Engineer: A histidine stands out among methionines and valines at this site on our target, a LytTR family transcriptional regulator from Bacillota.

The target sequence is: MSCDDIVYFEKKGRQAVIHTISENFKANMTTEEIWKQLDDKVFAHIHVSYIINLGHIRAIDGDEVVMDNEERLLIARSHKQNLKEKHMEFVRRMV

The starting minibinder is: SHAKRREAMRKFLFKKQRKEVEAAAARGEKADRSLLSPAYLKKVYKEYGISEKENPYYLELLTELMEELMDELEAEAAAKGGALKNQ

The predicted pose of the binder on its target:
Amino acid sequence: MSCDDIVYFEKKGRQAVIHTISENFKANMTTEEIWKQLDDKVFAHIHVSYIINLGHIRAIDGDEVVMDNEERLLIARSHKQNLKEKHMEFVRRMV
Amino acid sequence: SHAKRREAMRKFLFKKQRKEVEAAAARGEKADRSLLSPAYLKKVYKEYGISEKENPYYLELLTELMEELMDELEAEAAAKGGALKNQ
């Protein structure tokens, strides 16, 4: 499984759920531990519970992001501006 | 996948805009900015198969990025040749 298949990480107590294009996995790691190992030019927090892959954003619709696996995730108010900025930087680097 | 189609579309647009800037600079002219129009960008977006979930967010993002990139490419061309005097 490559990082390109990962859509987002979801906090589940002291564990994380790794959401991919096809199936989900549980990791015996917190999302905080996972974040320390992620490229912050590719992944971003949008909520205390969600770290998303910027390459898998399909749309932003109000206070939600629509991901490539069709899930809608809440964007916390405090993360909205950072998400916009990081997503623009991501798209610019991929040009 | 959607992500790969979006990436391919962005690479296509950037290459097209760079080619236009370089050609215009060789003629001593300003680049044609009609390639930045929302209508054109939306047409290209649809041609890459992402028309069913069209969202104004992506059109606005692409427009902003392409304007910034075009400005940067024109500045690069001006510095290289001294051909453009932006008003």

Analyst: The structures are modeled, and every effect on binding is an estimate untested by experiment. Each variant changes the binder and is compared with the template, the best design so far.

Engineer: Y58I changes the binder's third helix, where Tyr58 has no assignable contacts because the starting pose is uncertain. How would you classify its effect on binding?

Analyst: Predicted binding decreases, so the template stays. The variant also lacks a reliable pose, leaving no contacts to explain why.

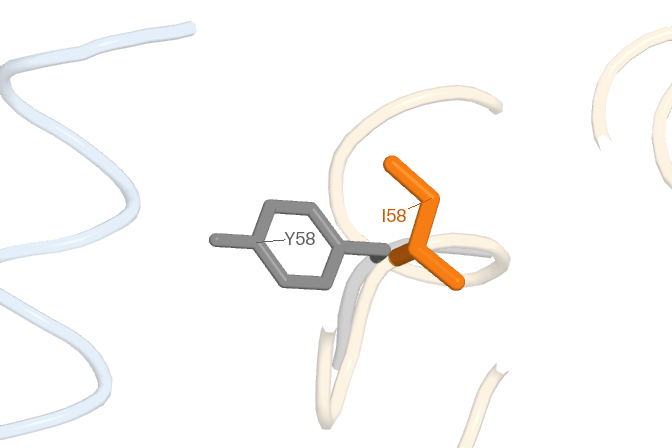
Y58I with the old binder laid onto the new pose, old side chain gray and new orange; target residues, otherwise blue, are too distant to draw. Here and below, any dashes link polar atoms that lie close in one sampled model; only those that persist from model to model count as bonds in the text.

Engineer: Does Y58Q, replacing the same tyrosine, reduce affinity?

Analyst: No, predicted affinity rises greatly, and this becomes the template. Gln58 hydrogen-bonds to the backbone of target Ile57 and Arg58. A long, unbranched side chain may fit here better than a ring or a branched one.

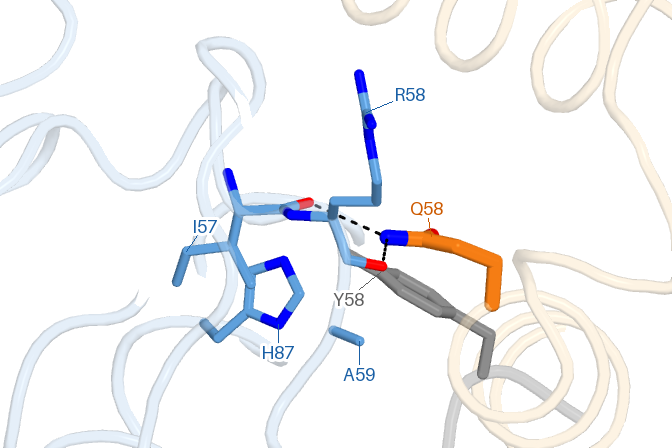
Y58Q beside target Ile57, Arg58, Ala59 and His87.

Engineer: Binder Ala3, in the first helix, grazes target Gly55, His56 and Asp68. Can A3V be regarded as beneficial?

Analyst: No, it is predicted to be very detrimental, and Ala3 stays. The pose becomes uncertain, perhaps because valine crowds those loop residues or weakens the binder's helix.

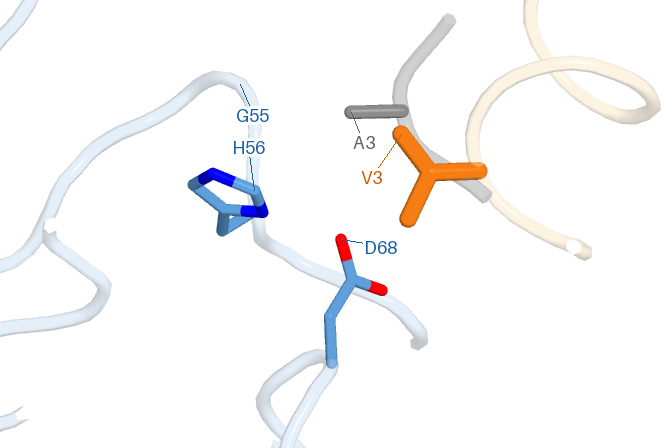
A3V beside target Gly55, His56 and Asp68.

Engineer: R6I, E7S and E64D come together. Binder Arg6 hydrogen-bonds to the backbone of target Gly55 and Ile57 and salt-bridges target Asp68, while Glu7 and Glu64 rest against target Met94 and Met88, respectively. How do you classify the effect?

Analyst: Modeled binding decreases sharply, and none is kept. No dependable pose remains. Losing arginine's polar network could matter, but the changes cannot be separated.

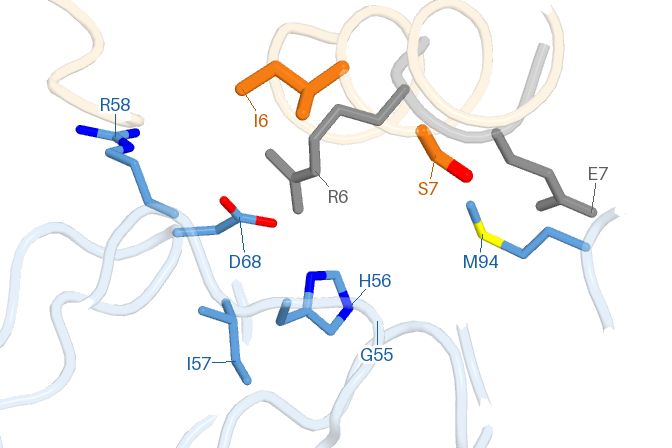
R6I and E7S with target Gly55, His56, Ile57, Arg58, Asp68 and Met94.

Engineer: Binder Tyr57, in the third helix, lies against target Ala59, Ile60 and His87, hydrogen-bonding to the histidine. Does Y57M reduce affinity?

Analyst: Yes, predicted affinity falls steeply, so tyrosine stays. The binder has no clear placement, plausibly because methionine supplies neither the flat ring nor the hydroxyl.

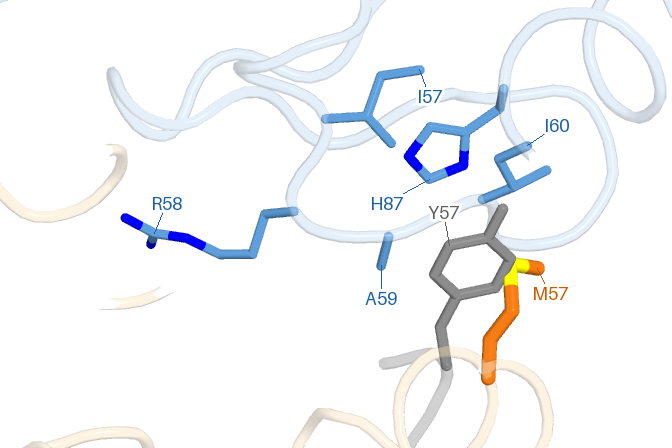
Y57M laid onto the earlier pose, with target Ala59, Ile60 and His87.

Engineer: Binder Tyr45, in the second helix, makes no lasting target contact. Is Y45F beneficial?

Analyst: Yes, a benefit is predicted, and it joins the template. Phe45 also stays off the target, but binder Tyr57 and Leu61 gain contact with target Lys84, and Leu61 with target His87, while binder Glu64 leaves target Met88. Removing the hydroxyl may adjust the binder's own packing.

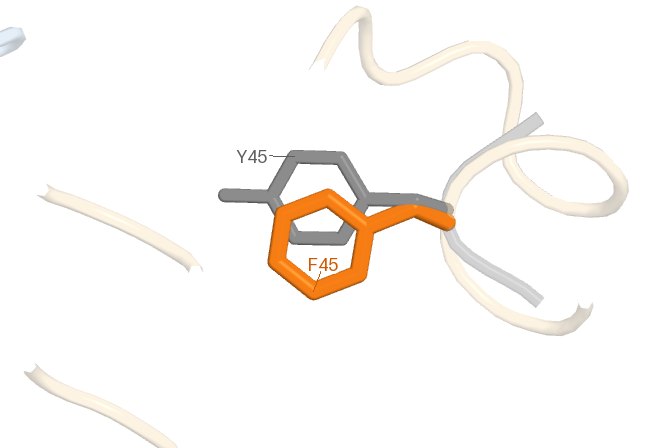
Y45F, with no target residue close enough to draw.

Engineer: Classify Q58G, which removes the side chain bonded to the backbone of target Ile57 and Arg58.

Analyst: Computed binding is greatly decreased, and the template stands. Glycine makes no stable contact, and neighboring Tyr57 loses target Ala59 and Lys84. Lost reach and a more flexible helix may both contribute.

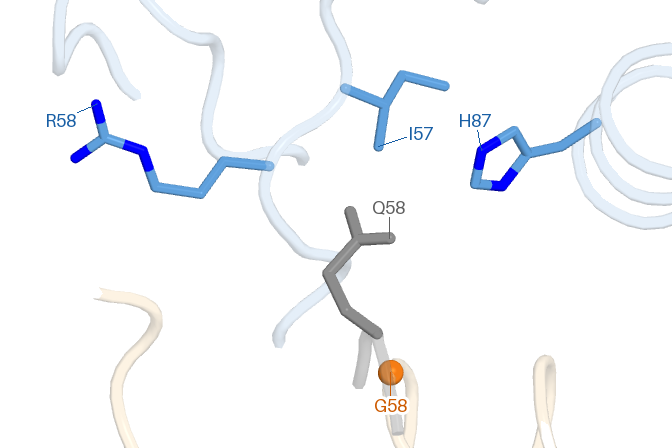
Q58G beside target Ile57, Arg58 and His87.

Engineer: Binder Gln17, in the first helix, has no consistent target partner. Does Q17A reduce affinity?

Analyst: No, modeled affinity increases, and the change is carried forward. Alanine has no partner either, and the binder actually loses some contacts with target Lys84 and His87. The interface doesn't explain the gain, though alanine may stabilize the helix.

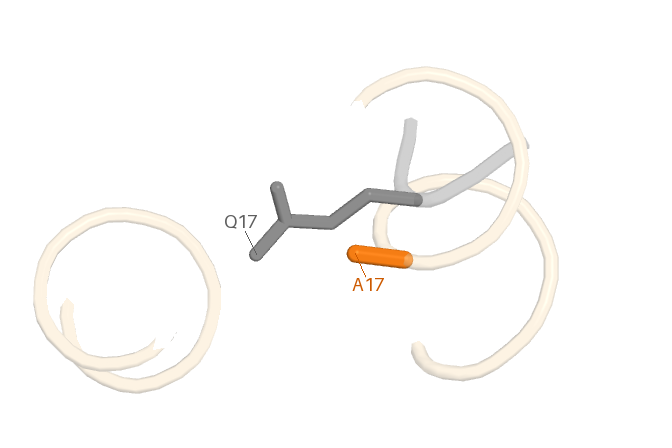
Q17A, with no target residue near enough to show.

Engineer: Binder Glu67, in the third helix, also lacks a regular target contact. Can reversing its charge with E67K be considered beneficial?

Analyst: No, it is inconsequential in the predictions and isn't adopted. Lysine doesn't engage the target either, which probably explains the indifference.

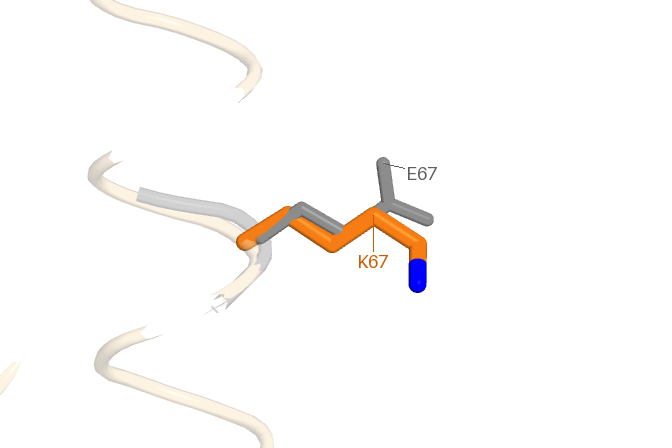
E67K, with no target residue within drawing range.

Engineer: Binder Lys11, in the first helix, brushes target Met94 and Val95. How would you classify K11R?

Analyst: Expected binding is essentially unchanged, so lysine stays. Arginine brushes the same pair, as suits a similarly long, positive side chain. A new salt bridge between binder Glu54 and target Arg58 brings no evident advantage.

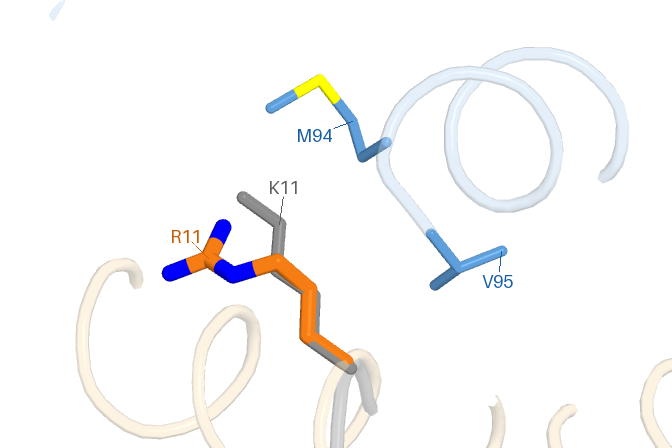
K11R beside target Met94 and Val95.

Engineer: Binder Glu60, in the third helix, just reaches target Lys84. Does E60Y reduce affinity?

Analyst: No, predicted affinity seems steady, and the template is retained. Tyrosine skims target Met88, while binder His2 and Glu54 pick up target Arg58. The position seems too peripheral to matter much.

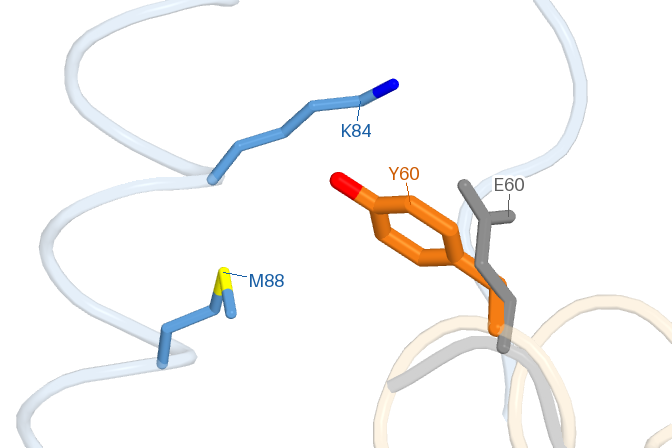
E60Y beside target Lys84 and Met88.

Engineer: In this template, binder Gln58 hydrogen-bonds to the backbone of target Arg58. Is Q58S beneficial for engagement?

Analyst: No, it is modeled as strongly detrimental and is dropped. Serine holds no target contact, and binder Tyr57 loses target Ala59. Polarity without length appears insufficient.

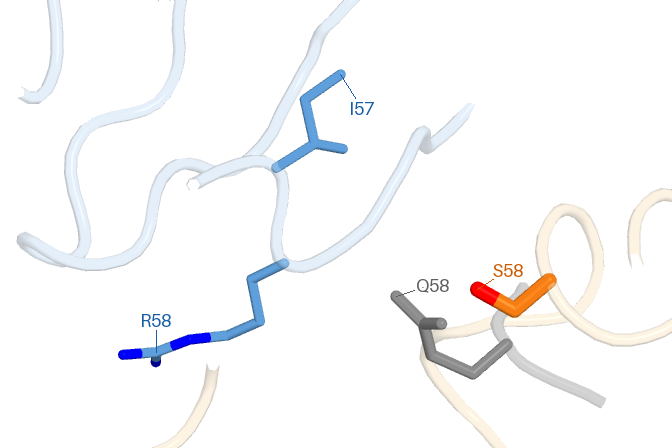
Q58S beside target Ile57 and Arg58.

Engineer: Binder Leu65, in the third helix, nestles against target Met88, Val91 and Arg92. Classify the effect of L65R.

Analyst: Predicted binding decreases greatly, so leucine remains. Arginine still touches target Val91 and Arg92 but loses Met88. Its positive charge sits close to that of Arg92, so repulsion probably compounds a poorer hydrophobic fit.

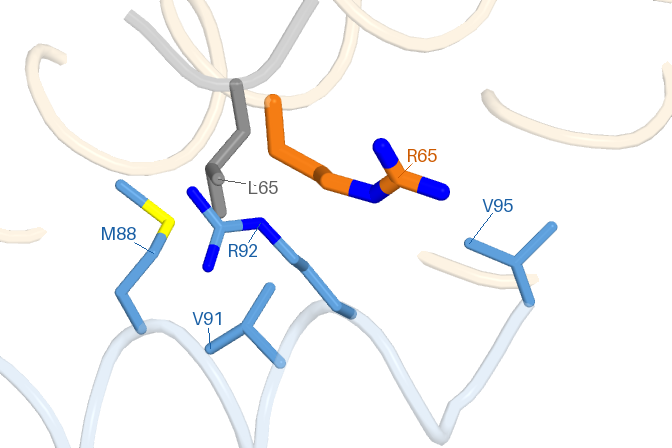
L65R with target Met88, Val91, Arg92 and Val95.

Engineer: Does K11P, replacing the lysine that lightly touches target Met94 and Val95, reduce affinity?

Analyst: Yes, computed affinity drops sharply, and the change is discarded. No trustworthy pose emerges. Proline lacks the backbone amide hydrogen a helix relies on, so it likely distorts the first helix.

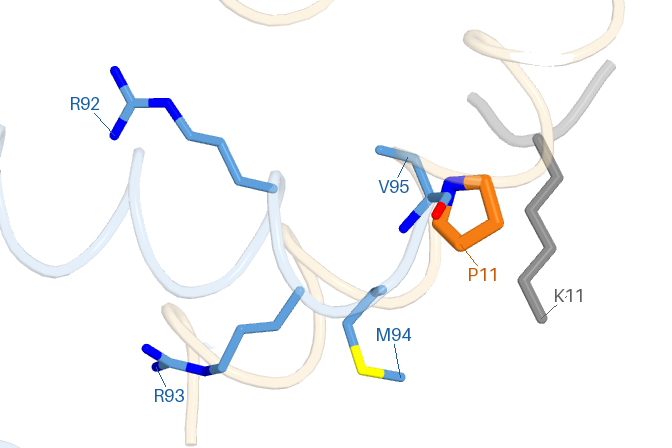
K11P laid onto the earlier pose, with target Arg92, Arg93, Met94 and Val95.

Engineer: R10M, E54N and Q58M come together. Binder Arg10, in the first helix, touches target Val91. Loop residue Glu54 leans on target Arg58, whose backbone bonds to binder Gln58. Is the combination beneficial?

Analyst: Yes, it is predicted to help and becomes the template. Met10 lies against target Val91 and Met94, Asn54 disengages, and Met58 grazes target Arg58 and His87. Binder His2 gains target Arg58, and binder Glu7 and Lys11 gain target Met94. Better hydrophobic packing may offset the lost hydrogen bond, but no single change can take the credit.

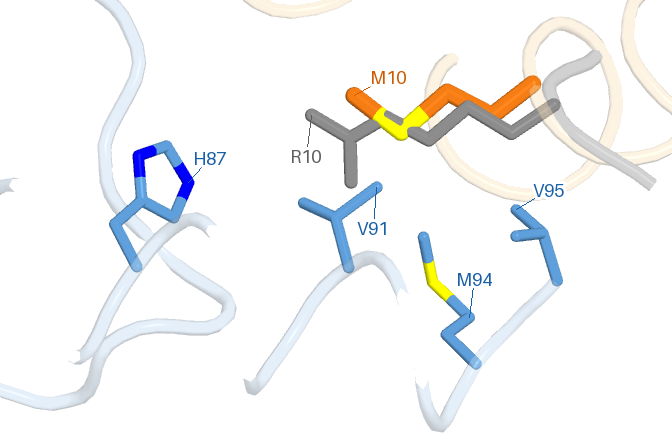
R10M with target His87, Val91, Met94 and Val95.

Engineer: Binder Glu68, in the third helix, forms a salt bridge with target Arg92. How do you classify E68W?

Analyst: Modeled binding is much decreased, so glutamate stays. Tryptophan rests against target Arg92 without pairing its charge, and binder Lys11 loses target Met94. The bulky ring may disturb how the binder sits.

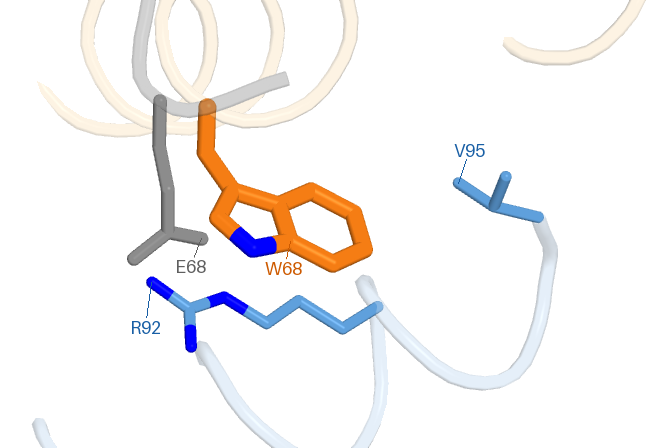
E68W beside target Arg92 and Val95.

Engineer: Consider R6L, F14Y and E52D. Binder Arg6 holds target Gly55, Ile57 and Asp68, though near the like charge of target Arg58. Phe14, in the first helix, touches target Val95, and loop residue Glu52 has no stable partner. Do they reduce affinity?

Analyst: Yes, predicted affinity decreases, and the template stands. Leu6 trades the polar network for contact with target Met94, Tyr14 keeps target Val95, and Asp52 stays unengaged. Losing that network may outweigh new salt bridges to target Lys84, though the effect of R6L isn't isolated.

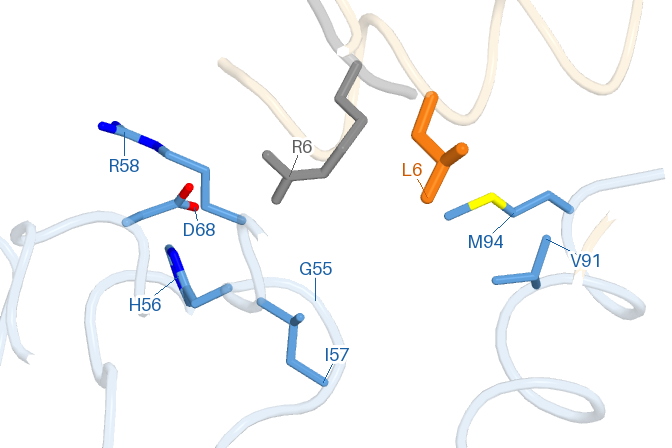
R6L with target Gly55, Ile57, Arg58, Asp68 and Met94.

Engineer: Can E68D, shortening the acid paired with target Arg92, be regarded as beneficial?

Analyst: No, it is predicted to be inconsequential and isn't kept. Aspartate only just reaches target Arg92, and binder Leu65 loses that residue. The salt bridge thus seems dispensable, suggesting that tryptophan's trouble is its bulk or lack of negative charge.

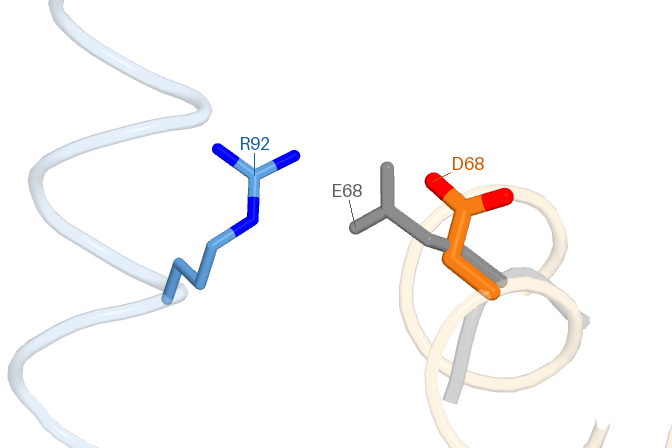
E68D beside target Arg92.

Engineer: Which design is best overall?

Analyst: The one carrying R10M, Q17A, Y45F, E54N and Y58M relative to the start. It has a confidently modeled interface and is predicted to bind far better than the starting design.

Its sequence is: SHAKRREAMMKFLFKKARKEVEAAAARGEKADRSLLSPAYLKKVFKEYGISEKNNPYMLELLTELMEELMDELEAEAAAKGGALKNQ

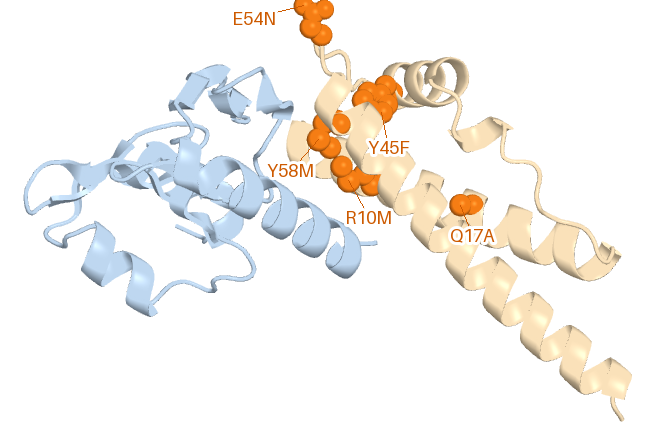
The final complex, target pale blue and binder pale orange, with side chains that differ from the start as orange spheres.

Engineer: What does this target want from a binder?

Analyst: The predictions favor hydrophobic cover for target Met88, Val91, Met94 and Val95, supplied by binder Met10, Phe14, Leu61 and Leu65. Beside that patch, they favor binder Tyr57, which contacts target Ile60 and hydrogen-bonds to target His87, and binder Arg6, which holds the target's loop backbone and Asp68, although Arg6 is only ever changed in combination.

Binder position 58 seems to need a long, unbranched side chain: glutamine, or methionine with its accompanying changes. At the edges, binder Arg18 bonds to the backbone of target Val95, and either acid serves opposite target Arg92. Binder Ala17 and Phe45 appear to help indirectly.

In the binder, the predictions argue against valine at 3, proline at 11, methionine at 57, tiny, branched or aromatic side chains at 58, arginine at 65 and tryptophan at 68.